# Mutating a minibinder against a DUF6471 protein

Our target is a DUF6471 domain-containing protein from Pseudomonadota.

Target sequence: MAAKGKDWKAKVKGTLKAELKRQGLSYADLAERLSAIGVKDNELNIKNKINRGTFTAIFLFQCLEAIGCRTIHLENL

Starting minibinder: SLEEDFDKFYKERKERVENFIKAGKSDEEILDVIYDIADEFLKKRFGKDYDYNNPTEEESKIQYFANEKVIEIAEKYIDKGKLEKILDDN

Predicted starting complex, target first:
Amino acid sequence: MAAKGKDWKAKVKGTLKAELKRQGLSYADLAERLSAIGVKDNELNIKNKINRGTFTAIFLFQCLEAIGCRTIHLENL
Amino acid sequence: SLEEDFDKFYKERKERVENFIKAGKSDEEILDVIYDIADEFLKKRFGKDYDYNNPTEEESKIQYFANEKVIEIAEKYIDKGKLEKILDDN
């Protein structure tokens, strides 16, 4: 049983993963787009960073910029 | 070697993973403790200036190795199909 409503790690990574899914983007696609804006890392490192859910707000905003996402809806958390 | 160093580091800490399993923790929680151990290995190797979120190219290569080991270890405890679902593998 997951921690009730207090698992912020799951909320943060879930928000990013949901947007990738909505756009049909793989982790490889994300790695390529991050590279295009100067954020260089390999697909496996990016995948595991996201799935750990301990990435910085800086990384989150880099991901959102790279995939062209201008809004997130916190009311859905 | 890098692999020998990691394997020794993990062996000394694998009881943490086994304790989560015995306590009935979820697959996600088991994966998380494996991630934590790998992060501790990286912090020990690179010291106080290591930034997991902004690695140098050299650090990124060792992160890649450690991340491969995380998946390898996780596959021993978590069904491969469930692990792929947790990781959202495309």

Every structure and binding effect we discuss is predicted by a model, and none is an experimental measurement.

## 1. Y35→E + Y64→Q

We begin with Y35→E + Y64→Q, and the modelled interaction gets weaker than in the starting design, our baseline. On binder helix 2, E35 forms a salt bridge with target R52, but the binder's D39 loses its own. On helix 3, Q64 hydrogen-bonds to target N42 and leaves L44. Perhaps the new polar contacts cannot replace the packing of the aromatic rings.

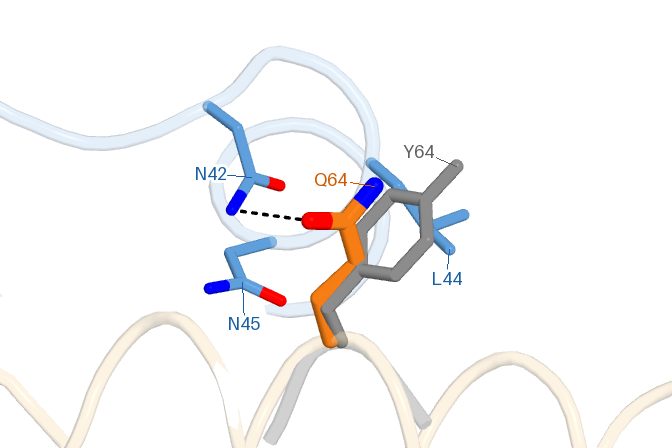
Y64→Q beside target N42, L44 and N45, with the old side chain gray, the new one orange and target residues blue. Each close-up shows one of several predicted models, with close polar atoms joined by dashes; the text counts only contacts that most of the models share.

## 2. S60→D + N67→H

S60→D + N67→H, both on helix 3, scores below the baseline. The binder's S60 hydrogen-bonded to target D41, whereas aspartate puts a negative charge beside that acid, which probably repels it. H67 still lies against target L44 and N48 and bonds to N45, but loses the hydrogen bond to N48.

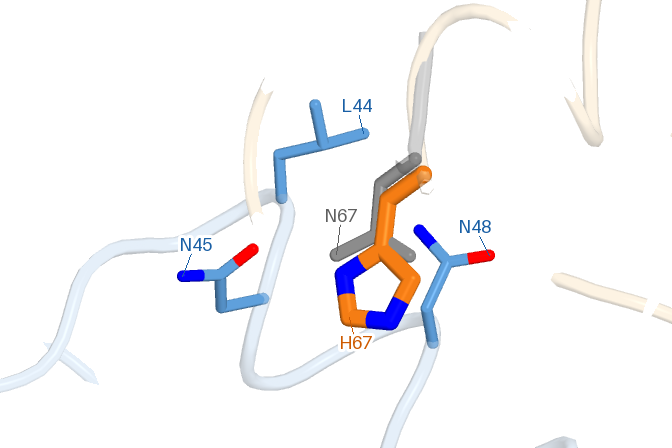
N67→H with target L44, N45 and N48.

## 3. Y35→F + D39→N

The pair Y35→F + D39→N is predicted to be strongly deleterious. The model cannot place this binder reliably, so we have only the old contacts to go on. Phenylalanine lacks the hydroxyl that could bond to target N48, and asparagine lacks the charge that paired with target R52. Even conservative mutations can remove useful chemistry, though we cannot tell which loss matters here.

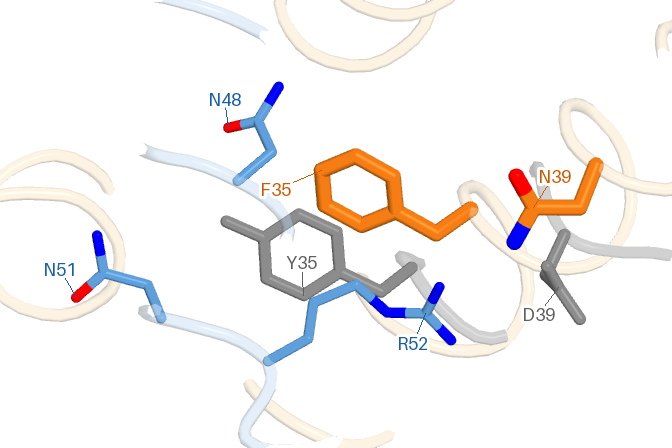
Y35→F + D39→N near target N48, N51 and R52.

## 4. Y52→E + E68→M + D79→G

With Y52→E + E68→M + D79→G, the modelled interaction gets stronger, and all three mutations enter the baseline. The binder's loop residue Y52 rested against target K49 and R52. Glutamate instead forms a salt bridge with R52 and a hydrogen bond to T54.

On helix 3, M68 meets target L44 as E68 did, plausibly a better match for a hydrophobic neighbor. Loop position 79 makes no lasting target contact before or after. Elsewhere, binder D88 gains a salt bridge with target K17.

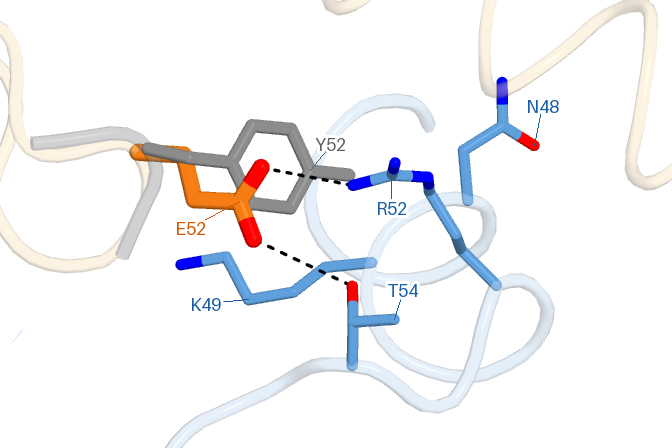
Y52→E among target N48, K49, R52 and T54.

## 5. Y64→E + D88→L

Next, Y64→E + D88→L is expected to reduce affinity. Like glutamine earlier, E64 bonds to target N42 and gives up L44. On helix 4, L88 lies against target Y27 but cannot keep the salt bridge to K17, and the neighboring binder D89 loses its bridge to target K47. Either region could account for the decline.

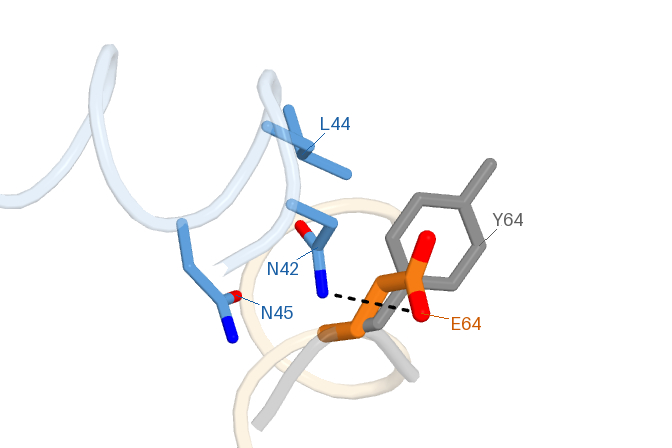
Y64→E with target N42, L44 and N45.

## 6. S60→Q + N67→T

S60→Q + N67→T scores far below the baseline. The longer Q60 loses serine's side-chain hydrogen bonds to target D41 and N45. T67 still touches target L44 and N48, but bonds to neither N45 nor N48. Binder E52 also parts from target R52. Being polar is apparently not enough here: reach and geometry seem to matter too.

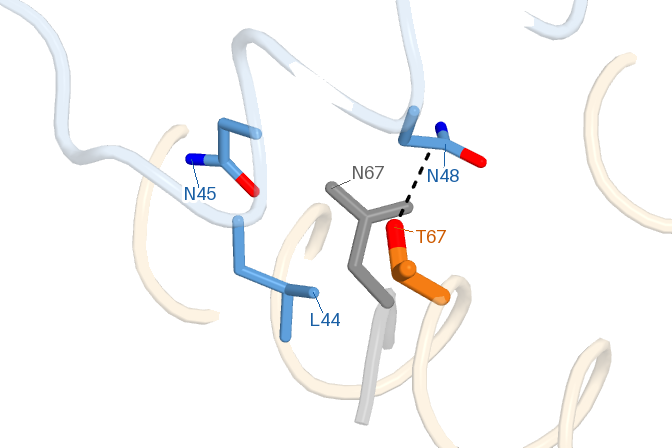
N67→T beside target L44, N45 and N48.

## 7. D88→F + N90→S

At the binder's C-terminal end, D88→F + N90→S is computed to be unfavorable. F88 does what leucine did, settling against target Y27 while the salt bridges to target K17 and K47 disappear. S90 now touches target K17, where N90 only grazed L25 and S26. Added packing seems a poor trade for those charge pairs.

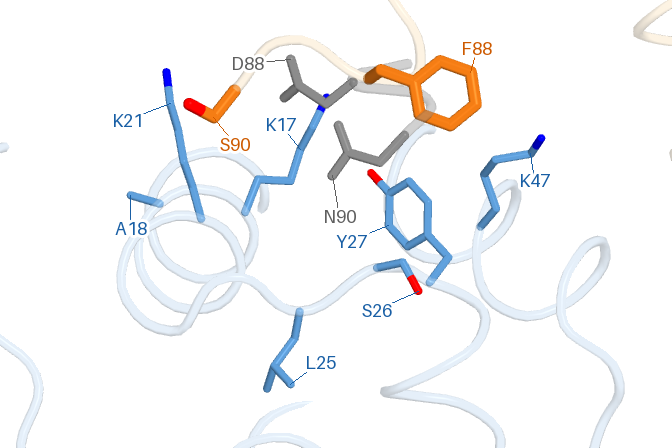
D88→F + N90→S, with target residues including K17, Y27 and K47.

## 8. N67→S + I71→H

For N67→S + I71→H, the modelled interaction gets much weaker. Farther along helix 3, H71 makes firmer contact with target L44 than isoleucine did and bonds to N48. But the shorter S67 loses its bond to target N45, and binder E52 loses its salt bridge with target R52. The disturbance thus extends beyond the mutated residues.

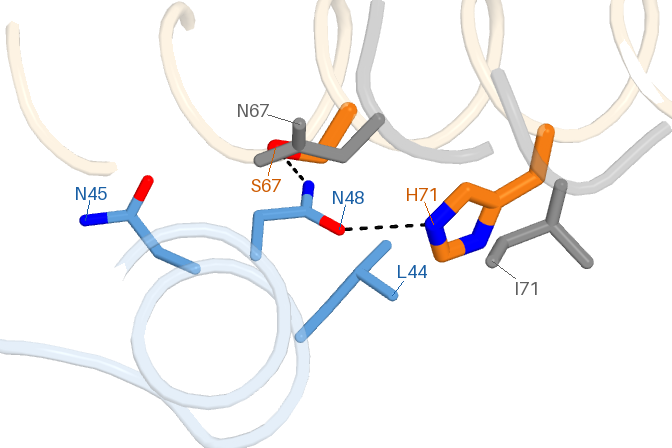
N67→S + I71→H facing target L44, N45 and N48.

## 9. D39→M + N53→F

D39→M + N53→F is predicted to be beneficial and becomes the baseline. In the binder's loop, N53 contacted target T56 and bonded to its backbone. F53 spreads across target K49, F55, T56 and F59, plausibly burying an aromatic patch. Binder Q63 also gains hydrogen bonds to target N45 and K49.

M39 stays against target R52 without a salt bridge, and binder D36 loses its bridge too, though E52 keeps one. So a charge at 39 is dispensable in this setting, even if we cannot divide the credit between the mutations.

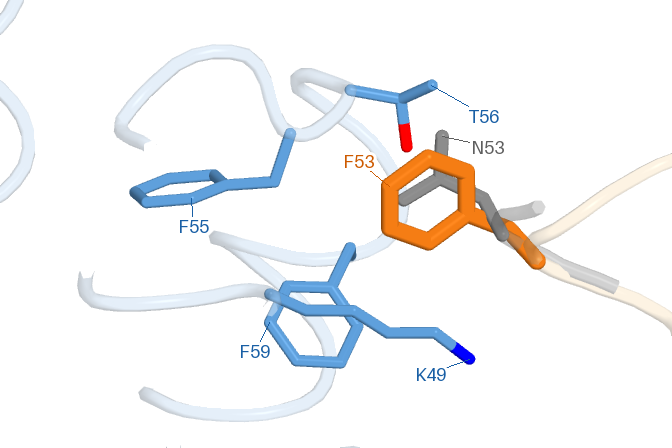
N53→F against target K49, F55, T56 and F59.

## 10. I71→E + N90→G

I71→E + N90→G scores above the baseline, so we carry both forward. I71 only brushed target L44 and N48. Glutamate forms a salt bridge with target K47 and a hydrogen bond to N48, while binder N67 gives up its bond to N48. Position 90 hardly meets the target before or after, which makes the new charge pair the likelier explanation.

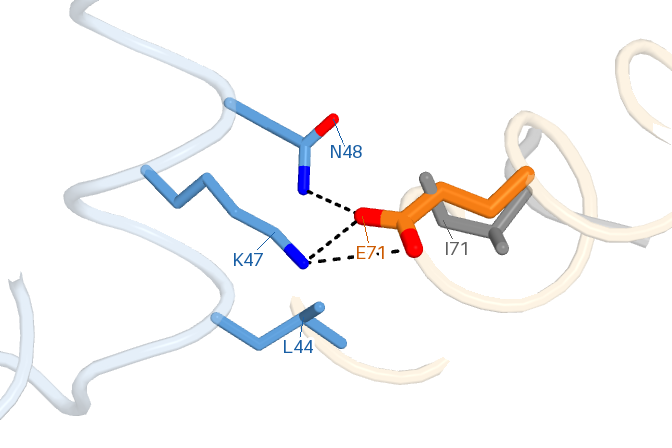
I71→E with target L44, K47 and N48.

## 11. Y64→E + E71→A

With Y64→E + E71→A, the modelled interaction gets weaker. Alanine is too short and uncharged to hold target K47 or N48, and binder L87 loses its backbone bond to target N51. This time E64 keeps contact with target L44 as well as N42, so the loss at 71 is the more visible cause.

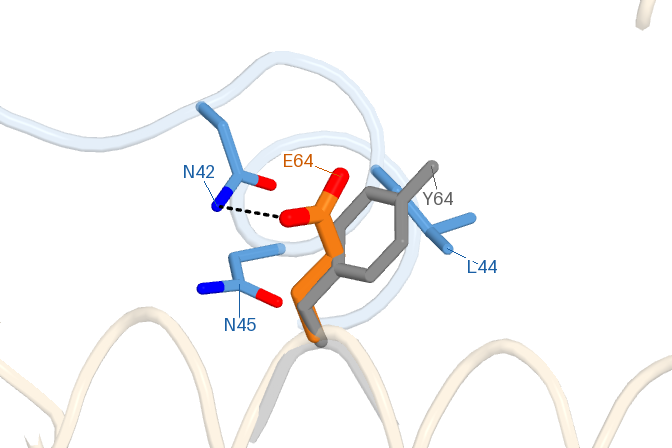
Y64→E next to target N42, L44 and N45.

## 12. Y35→G + E52→V

Y35→G + E52→V is computed to be highly unfavorable, and no dependable binding arrangement emerges. Glycine removes the ring that lay on target N48 and R52, and may also destabilize helix 2. Valine removes the acid paired with target R52. Losing both partners of that arginine at once is a plausible cause.

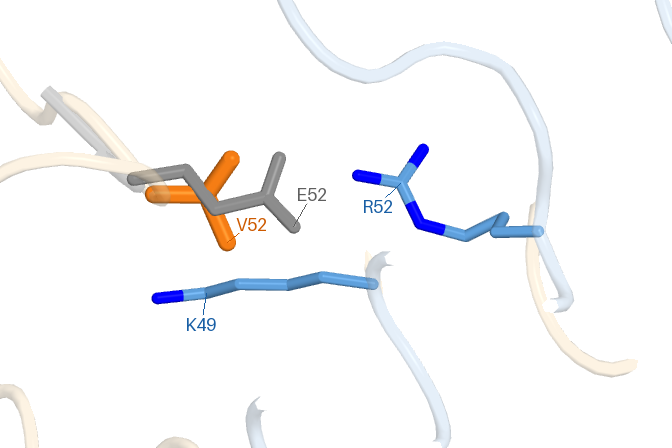
E52→V laid onto the earlier design's pose, near target K49 and R52.

## 13. F53→T + N67→S + D88→Y

We expect F53→T + N67→S + D88→Y to reduce affinity. T53 bonds to target T56 and touches I58 and F59, but leaves K49 and F55, and binder Q63 loses its hydrogen bonds. S67 retains the contacts asparagine makes in this baseline. Y88 engages target Y27 and K47, which D88 by now only skims. The smaller footprint at 53 may outweigh that gain.

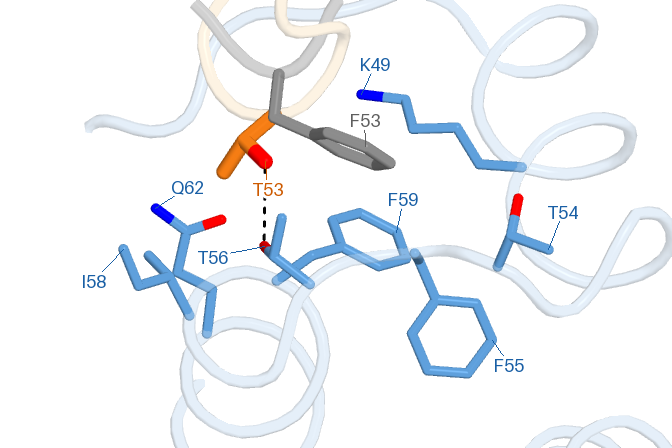
F53→T, with target residues including K49, F55, T56, I58 and F59.

## 14. E52→Y + Y64→T

E52→Y + Y64→T is predicted to be strongly deleterious. Restoring tyrosine at 52 gives packing against target K49 and R52 but no salt bridge. T64 hydrogen-bonds to target N42 and N45, yet no longer covers N42 and L44. Nearby, binder S60 loses its bond to target D41, and Q63 its bonds to target N45 and K49. Both the loop and helix 3 appear to suffer.

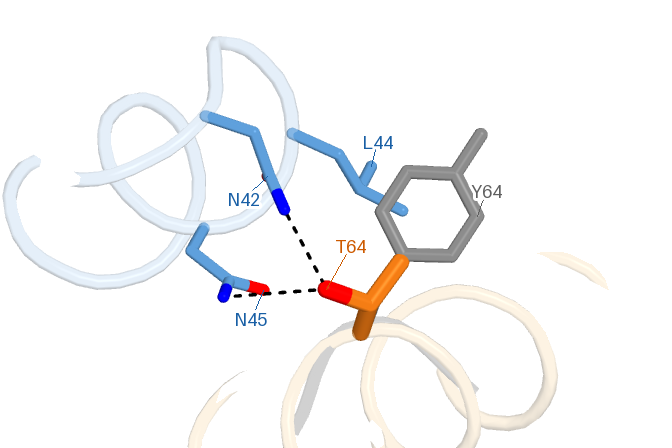
Y64→T with target N42, L44 and N45.

## 15. N67→D + L87→I

N67→D + L87→I scores far below the baseline, and the binder shifts on the target. D67 leaves target L44 and N45 for a salt bridge with R52, while binder Y35 loses hold of target N48. On helix 4, I87 keeps leucine's contacts with target Y27, K47 and N51. We can suspect that the new charge at 67 draws the binder out of position.

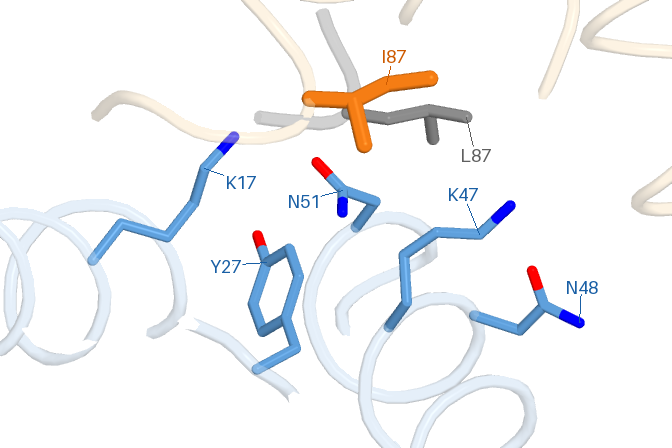
L87→I among target K17, Y27, K47, N48 and N51.

## 16. Q63→R + G90→F

The combination Q63→R + G90→F is computed to be unfavorable. On helix 3, R63 trades hydrogen bonds to target N45 and K49 for one to N48, which binder Y35 and E71 release. It also brings positive charge close to target K49 and R52. F90 lies broadly across target L20, K21 and L25 through Y27, but this apparently cannot offset the repulsion and lost bonds.

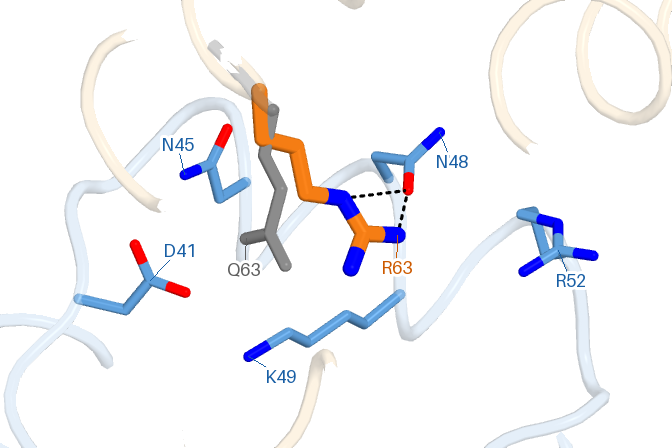
Q63→R near target D41, N45, N48, K49 and R52.

## 17. Y64→K + E71→I

With Y64→K + E71→I, the modelled interaction gets much weaker. K64 retains tyrosine's contacts with target N42, L44 and N45. I71 gives up the salt bridge to target K47 and the bond to N48, and binder L87 also slips off K47. This again points to the acid at 71, although the contacts do not explain why the drop is so large.

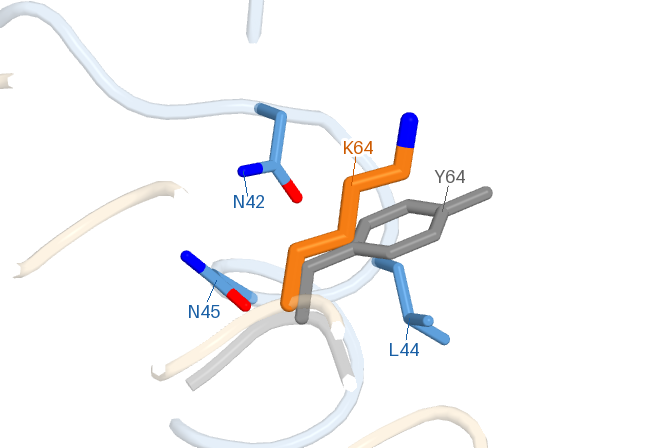
Y64→K beside target N42, L44 and N45.

## What the predictions favor

The best design is design 10, which scores far above the start and has a confidently predicted interface. It carries D39→M + Y52→E + N53→F + E68→M + I71→E + D79→G + N90→G.

Final sequence: SLEEDFDKFYKERKERVENFIKAGKSDEEILDVIYDIAMEFLKKRFGKDYDEFNPTEEESKIQYFANMKVEEIAEKYIGKGKLEKILDDG

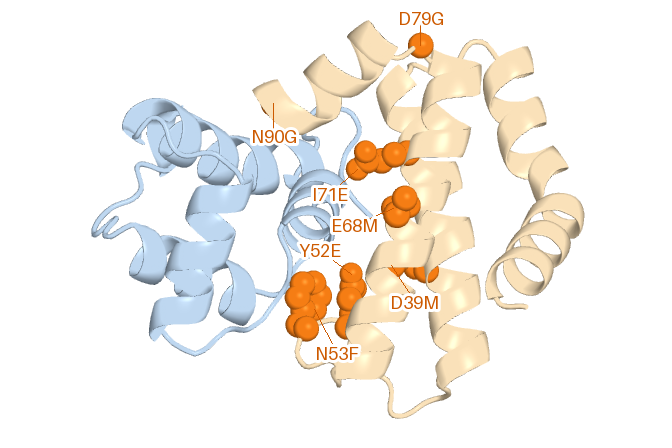
The final complex, with the target pale blue, the binder pale orange and side chains that differ from the start as orange spheres.

Since mutations always come in groups, our lessons about single positions are inferences. The predictions favor well-placed acids against this basic surface: binder E52 at target R52 and E71 at target K47, alongside the untested D32 at target K9.

They also favor aromatic and hydrophobic packing. Binder F53 covers target F55 and F59, Y35 and M39 lie on target R52, and Y64 and M68 meet target L44. Every design that replaces Y35 or Y64 scores below its baseline.

Along helix 3, the preferred residues are neutral and polar: a small S60 for target D41 and N45, with Q63 and N67 also bonding to N45. On helix 4, binder I86 and L87 use their backbones to hold target K17, Y27 and N51.

The predictions argue against an acid at binder position 60 or 67, a positive charge at 63, and removing the acids at 52 and 71. They give no support to large hydrophobic side chains at 88 or 90, where extra packing never comes with a net predicted gain.